# Mutating a minibinder against a Uma2 family endonuclease

The target is a Uma2 family endonuclease from Hymenobacter.

Target sequence: MAGPSRLHQDYSGNIFGEVRQHLKGQPCRVYHAPFDVRLTTGGANGDAQIQTVVQPDICVVCDPAKLDDRGCLGAPDWIVEILSPGTVGRDTKIKFDLYEESGVAEYWIVFSGEKMMAAFLLDGGQYRLAGEYYTPGPIPVGTLPGLALEWSEVFAGT

Starting binder: MSEEVKKKFNYLATRLYLDLPLGFRGAGSIRKYLMTGDPSVLSPEKGDVDKEEVKKLIEETEKFLEEYEKEYGDSDSEEIKVLKRMLEAAKELL

Here is the predicted structure of the unmutated complex.
């Protein structure tokens, strides 16, 4: 099995670095994999609760009560997943549904090979596509209104 | 359209959109296709999608469009045109 490519690590590092710099002096925290996020789904209408553990490439947690020594318990505000060539489409759809149901407010899918990303925002319990970014220009972060990443900086190192 | 129709539209459009960059290698070309309707911009290389889920999503979208046209007529808004283009592209993934 292949680990993350150098390109994946470049993009992860670029995003993480910009976010970390922005969050300096603010209550939100940013983490990169490996970092356990324990999400609970179900339980509505008497259904059993199911806990799923994921290790997103990047996540931002603004509620410190969710952080413990093992990682994040509950939904981060923002998750970024960087897809590699080996990523199976079913796995991406499962994560999309999981993050939507768990209440992750913002979800980015980064297509590393295409230098493109899609941003989704949770609205009334349902994700909507906030934007797709595949050319130079600002990429706004919906959960962090003072932050926009530059596409050229996100995809730098290629 | 009503709030309930908007919610169903968003569900279908979002799920169809996810399948396209996963199913067509060269995700940047998907936006060009959706804006223009020109299928020649789509990559001939295909990725890995859940074909059973794609079939179900196509069926739900076709039903939505049928009901939408009964309620609102067949004069298409830009968003309905885009949804129809997504539907046509999704059929190519089967």
């Amino acid at each position: 099995m292949a680990g993350p490519s150098r390109l994946h690590q470049d993009y992860s590092g670029n995003i993480f670095g910009e976010v970390r710099q922005h969050l300096k002096g603010q209550p939100c925290r940013v983490y990169h994999a490996p970092f356990d996020v324990r999400l609970t789904t179900g339980g509505a209408n008497g259904d059993a609760q199911i806990q799923t553990v994921v290790q997103p490439d990047i996540c931002v947690v603004c509620d410190p009560a969710k952080l413990d020594d093992r990682g994040c318990l509950g939904a981060p505000d923002w998750i970024v997943e960087i897809l590699s060539p080996g990523t199976v489409g079913r796995d991406t759809k499962i994560k999309f549904d999981l993050y939507e149901e768990s209440g992750v407010a913002e979800y980015w899918i980064v297509f590393s090979g295409e230098k493109m990303m899609a941003a989704f925002l949770l609205d009334g319990g349902q994700y909507r596509l906030a934007g797709e970014y595949y050319t130079p220009g600002p990429i706004p972060v919906g959960t962090l209104p003072g932050l926009a990443l530059e596409w050229s900086e996100v995809f730098a190192g290629t | 359209m009503s709030e309930e129709v908007k919610k169903k539209f968003n569900y279908l459009a979002t799920r169809l959109y996810l399948d396209l960059p996963l199913g067509f290698r060269g995700a940047g070309s998907i936006r060009k296709y959706l804006m223009t309707g020109d299928p020649s911009v789509l990559s001939p290389e295909k990725g890995d999608v859940d074909k059973e889920e794609v079939k179900k999503l196509i069926e739900e979208t076709e039903k939505f469009l049928e009901e939408y046209e009964k309620e609102y007529g067949d004069s298409d808004s830009e968003e309905i045109k885009v949804l129809k283009r997504m539907l046509e592209a999704a059929k190519e993934l089967l």

Every structure and every effect on binding described here is a computational prediction, not a measurement.

## 1. Positions 26, 27, 31 and 48

Swap in phenylalanine in place of the binder's Gly26, serine in place of Ala27, leucine in place of Arg31 and phenylalanine in place of Asp48, and the predicted binding ends up far weaker. Originally, Gly26 and Ala27 meet target Glu114, Arg31 bonds to target Glu132 and Tyr134, and Asp48 makes a backbone hydrogen bond with target Gly89. The variant has no reliable placement, so the cause cannot be traced.

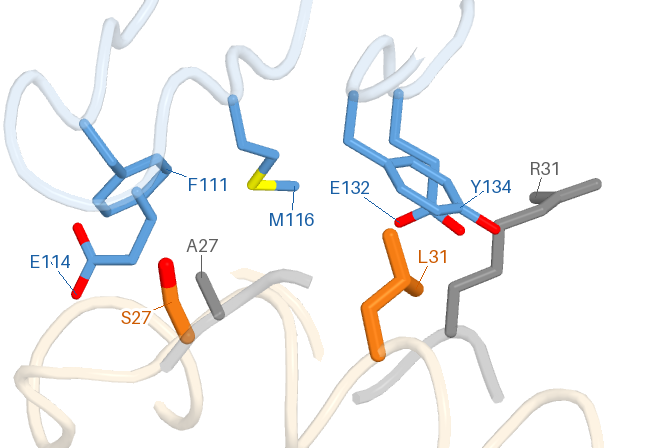
Leu31 and Ser27 overlaid on the earlier pose near target Phe111, Glu114, Met116, Glu132 and Tyr134, with old side chains gray, new ones orange and target residues blue. In every panel, a dashed line is a polar contact in that particular model; the text follows the consensus of the predictions, so the two can differ.

## 2. Positions 10 and 31

Proline in place of Asn10, with histidine in place of Arg31, greatly weakens predicted affinity. The binding position becomes uncertain. Asn10 has no stable target contact, but proline may disrupt the first helix, where it sits. In the second helix, histidine is unlikely to reproduce Arg31's salt bridge with target Glu132.

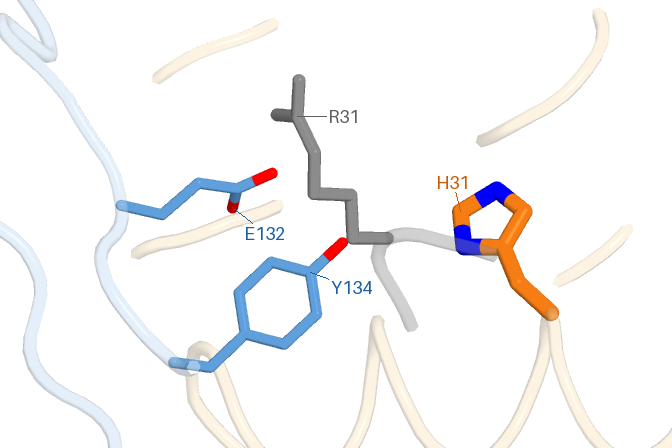
His31 overlaid on the earlier pose beside target Glu132 and Tyr134.

## 3. Positions 15 and 17

With leucine in place of Arg15 and phenylalanine in place of Tyr17, computed affinity moves sharply downward. In the first helix, Arg15 rests against target Phe96 and pairs with Asp97 and Glu100, while Tyr17 covers target Ala118, Phe120 and Leu129 and hydrogen-bonds to Glu132. No dependable complex emerges. Both mutations remove polar groups, but either could be responsible.

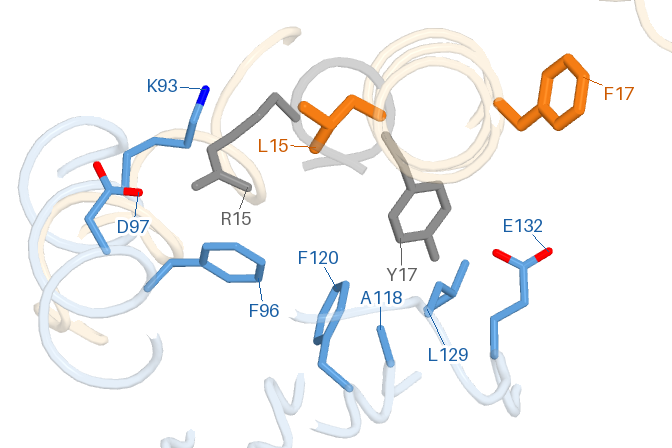
Phe17 and Leu15 overlaid on the earlier pose near target Phe96, Asp97, Phe120 and Glu132.

## 4. Positions 21 and 77

According to the structural model, isoleucine in place of Pro21, with threonine in place of Ser77, greatly increases binding. Ile21 touches target Phe111, as proline did, and binder Ala27 gains a backbone hydrogen bond to target Glu114. Loop position 77 stays off the interface. Plausibly, removing proline steadies the first helix while keeping a nonpolar partner for Phe111, though the mutations are not tested separately. This variant becomes the baseline, the best design so far.

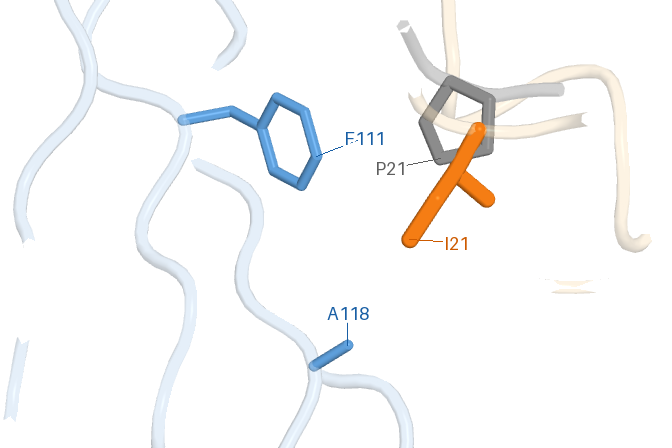
Isoleucine in place of Pro21, with target Phe111 and Ala118.

## 5. Positions 7, 10, 14 and 21

Swap in glutamate in place of Lys7, tyrosine in place of Asn10, serine in place of Thr14 and leucine in place of Ile21, and the binder is predicted to be weaker. Tyr10 keeps contact with target Arg128, and Leu21 reaches target Met116 as well as Phe111. However, Ser14 loses threonine's fit against target Phe120 and Arg128, and binder residues 26 and 27 lose their backbone bonds to target Glu114. These losses may outweigh the added contact.

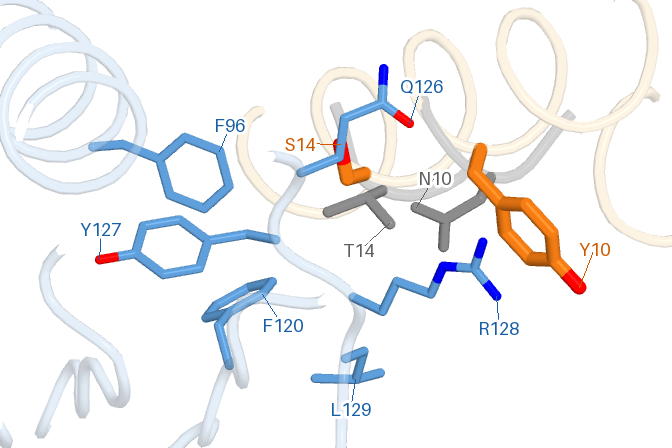
Ser14 and Tyr10, with target Phe96, Phe120, Tyr127 and Arg128.

## 6. Positions 10 and 18

Leucine in place of Asn10, with glutamate in place of Leu18, severely weakens expected affinity. The model cannot place this variant with confidence. In the baseline, Asn10 lies against target Arg128, and Leu18 against target Lys93 and Phe96. Burying a charge beside Phe96 is a likely cost, although Leu10 may contribute.

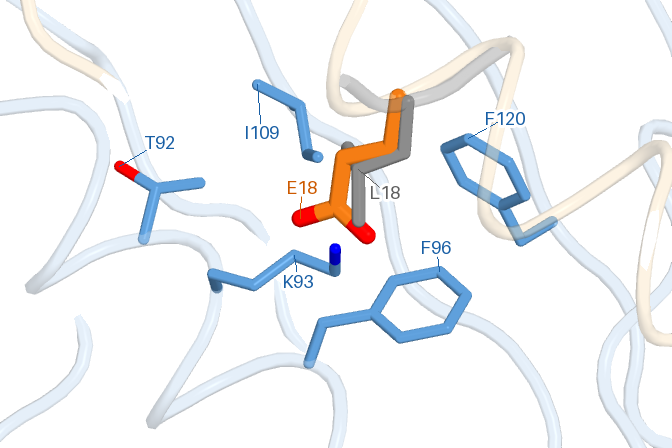
Glu18 overlaid on the earlier pose among target Thr92, Lys93, Phe96, Ile109 and Phe120.

## 7. Positions 21 and 53

With valine in place of Ile21 and asparagine in place of Glu53, predicted affinity hardly moves. Valine still meets target Phe111, suggesting that a smaller branched side chain suffices. In the third helix, Asn53 trades a salt bridge with target Lys93 for a hydrogen bond. The baseline stands.

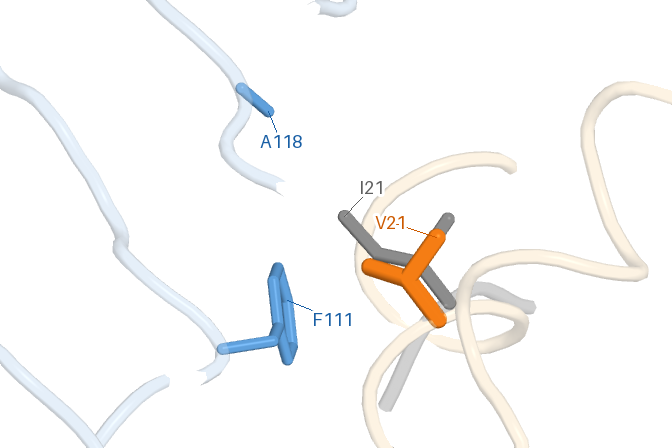
Valine in place of Ile21, with target Phe111 and Ala118.

## 8. Positions 17 and 19

According to the model, methionine in place of Tyr17, with glutamate in place of Asp19, decreases binding. Glu19 preserves the salt bridge to target Lys93. Met17 still touches target Leu129 and Glu132 but loses Phe120, so a flexible chain may cover this nonpolar patch less well than tyrosine's ring. Binder Ala27 also loses its bond to target Glu114.

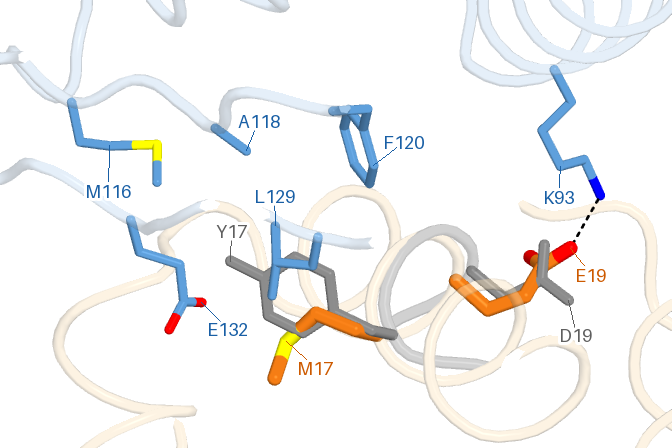
Met17 and Glu19, with target Lys93, Phe120, Leu129 and Glu132.

## 9. Positions 7, 21, 31 and 35

Swap in arginine in place of Lys7, valine in place of both Ile21 and Arg31, and lysine in place of Met35, and the modelled binder ends up stronger. Arg7 hydrogen-bonds to the backbone of target Gly124, which lysine only grazed, and Val21 keeps target Phe111. Val31 gives up arginine's hydrogen bond to target Tyr134 but stays against that residue and Glu132 while adding Met116. Lys35 now bonds to Tyr134, where methionine had no lasting contact.

A closer fit of the second helix may explain the gain, though no single mutation can claim it. All four carry forward into the new baseline.

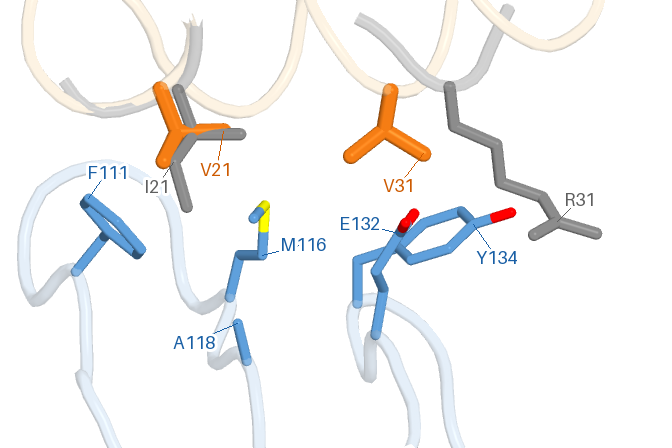
Val31 and Val21, with target Phe111, Met116, Ala118, Glu132 and Tyr134.

## 10. Positions 26 and 28

Aspartate in place of Gly26, with valine in place of Gly28, improves predicted affinity. Gly28 offered a backbone hydrogen bond to target Glu114, whereas Val28 nestles against target Glu114, Met116 and Tyr134. In the loop, Asp26 brings a negative charge near Glu114, which should be unfavorable. The added nonpolar surface is therefore the likelier benefit, but both mutations enter the baseline together.

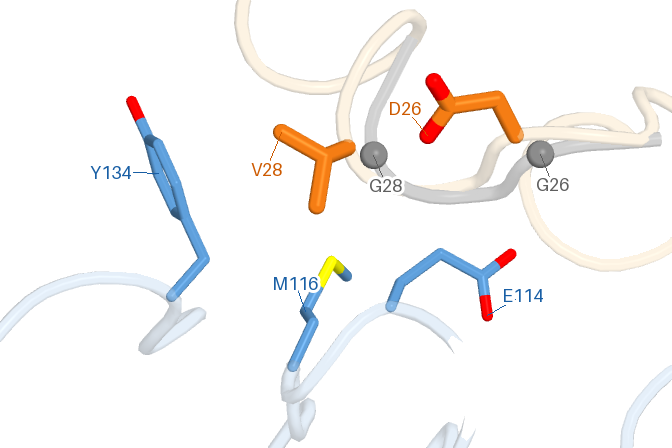
Val28 and Asp26, with target Glu114, Met116 and Tyr134.

## 11. Positions 15, 21, 26 and 28

With glutamine in place of Arg15, aspartate in place of Val21, and glutamate in place of both Asp26 and Val28, computed affinity falls steeply. No trustworthy binding arrangement remains. Glutamine cannot form Arg15's salt bridges, and acids replace the valines that met target Phe111 and Met116. Burying those charges, and crowding target Glu114 with them, probably hurts.

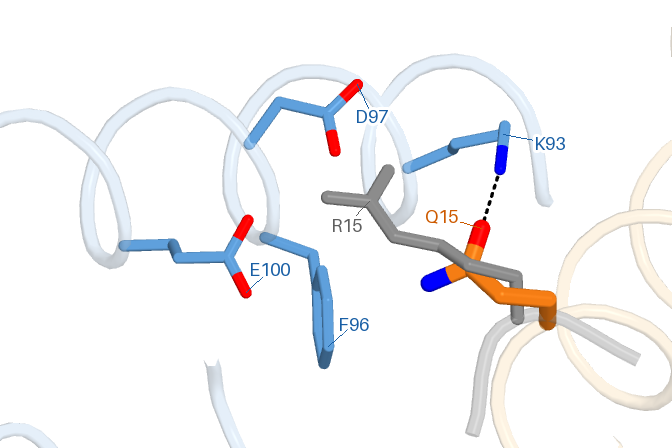
Glutamine in place of Arg15, with target Lys93, Phe96, Asp97 and Glu100.

## 12. Positions 24, 25, 27 and 76

According to the model, tyrosine in place of Phe24, proline in place of both Arg25 and Ala27, and asparagine in place of Asp76 leave binding essentially unaffected. Loop positions 24, 25 and 76 have little or no target contact. Pro27 loses alanine's backbone hydrogen bond to target Glu114 but fits against Phe111, Glu114 and Met116, which may compensate. The mutations are not kept.

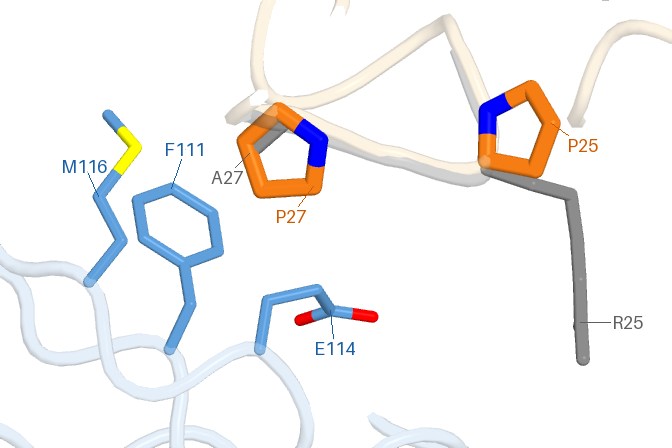
Pro27 and Pro25, with target Phe111, Glu114 and Met116.

## 13. Positions 27 and 41

Swap in proline in place of Ala27 and tyrosine in place of Val41, and the variant is predicted to bind much like the baseline, which stays. Pro27 repeats its contacts, and loop position 41 remains off the interface. Proline is probably tolerated because residue 27 begins the second helix, where its ring causes little disruption.

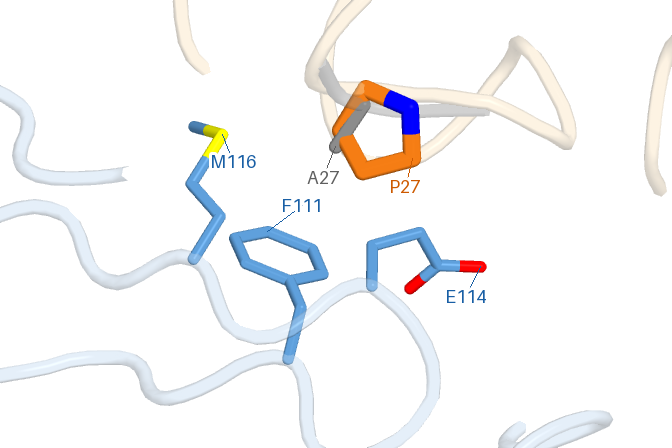
Proline in place of Ala27, with target Phe111, Glu114 and Met116.

## 14. Positions 49 and 50

Lysine in place of Val49, with tryptophan in place of Asp50, weakens expected affinity. Both original loop residues only brush target Arg90. Lys49 now skims target Val88, and Trp50 lies against target Gly89 and Lys93. The contacts do not explain the decline, though making the loop more positive near Arg90 and Lys93 could be unfavorable.

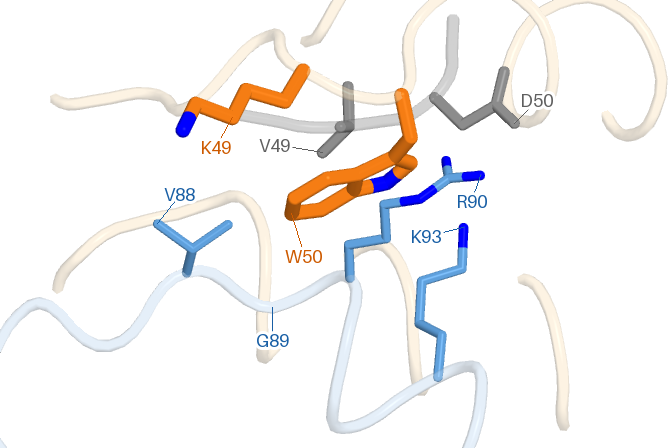
Trp50 and Lys49, with target Val88, Gly89, Arg90 and Lys93.

## 15. Positions 15 and 53

With asparagine in place of Arg15 and tyrosine in place of Glu53, modelled affinity stays about level. Arg15's links to target Phe96, Asp97 and Glu100 disappear, as do the salt bridges from binder Glu53 and Asp19 to target Lys93. Both new residues hydrogen-bond to Lys93 instead, and binder Asp48 pairs with target Arg90. These polar contacts seem exchangeable, and the baseline is retained.

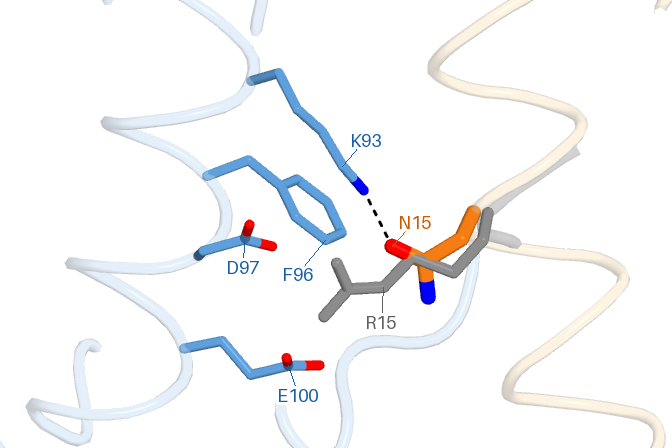
Asparagine in place of Arg15, with target Lys93, Phe96, Asp97 and Glu100.

## 16. Positions 7 and 27

According to the model, proline in place of Arg7, with leucine in place of Ala27, greatly decreases binding. The binder shifts on the target. Pro7 loses the bond to target Gly124, and Leu27 loses alanine's contacts with target Phe111, Glu114 and Met116. Leucine may be too large for this spot, proline may distort the first helix, or both.

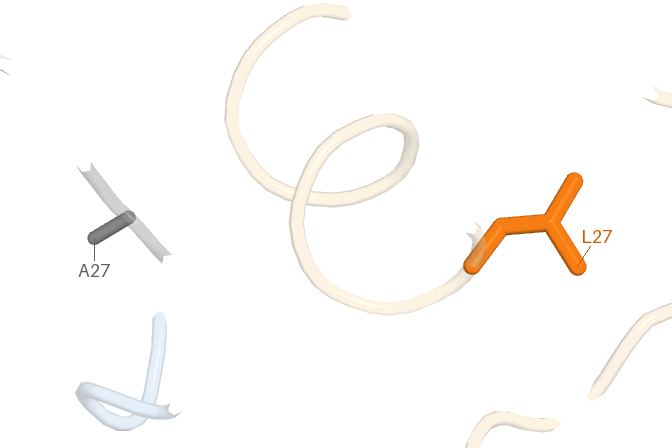
Leucine in place of Ala27, with the old binder overlaid on the new pose and no target residue near enough to draw.

## 17. Positions 31 and 53

Swap in isoleucine in place of Val31 and leucine in place of Glu53, and predicted binding ends up about the same. Ile31 meets target Met116, Glu132 and Tyr134, just as valine does. Leu53 gives up the salt bridge to target Lys93, again suggesting that this pairing is dispensable. Neither mutation is kept.

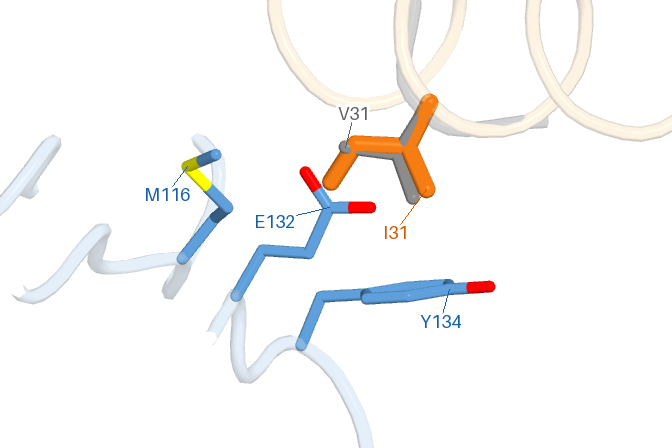
Isoleucine in place of Val31, with target Met116, Glu132 and Tyr134.

## What this target wants from a binder

The best design is variant 10, which carries Arg7, Val21, Asp26, Val28, Val31, Lys35 and Thr77. It is predicted to bind far better than the starting binder, with a confidently modelled interface.

Final binder: MSEEVKRKFNYLATRLYLDLVLGFRDAVSIVKYLKTGDPSVLSPEKGDVDKEEVKKLIEETEKFLEEYEKEYGDSDTEEIKVLKRMLEAAKELL

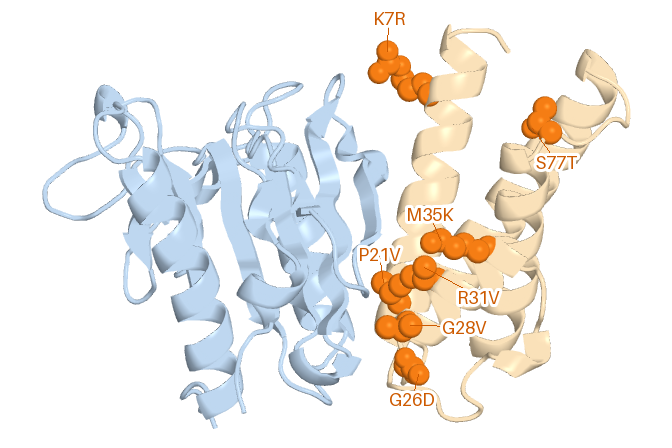
The final complex, with the target pale blue, the binder pale orange and side chains that differ from the start as orange spheres.

Most positions change only in combination, so individual preferences are inferences. In the binder's first helix, the predictions favor Thr14 and Tyr17 against target Phe120, Leu18 against target Phe96, and valine or isoleucine at 21 against target Phe111. Binder Leu22 also meets Phe111 but is never varied.

In the second helix, they favor compact nonpolar side chains around target Met116 and Tyr134: alanine or proline at 27, valine at 28, and valine or isoleucine at 31. Binder Arg7 and Lys35 add hydrogen bonds to target Gly124 and Tyr134. The salt bridges from binder positions 15, 19 and 53 appear replaceable, at least when other polar contacts form.

The predictions argue against acids at binder positions 18, 21 and 28, proline at 7 or 10, a large side chain at 27, and the lysine and tryptophan pair at 49 and 50.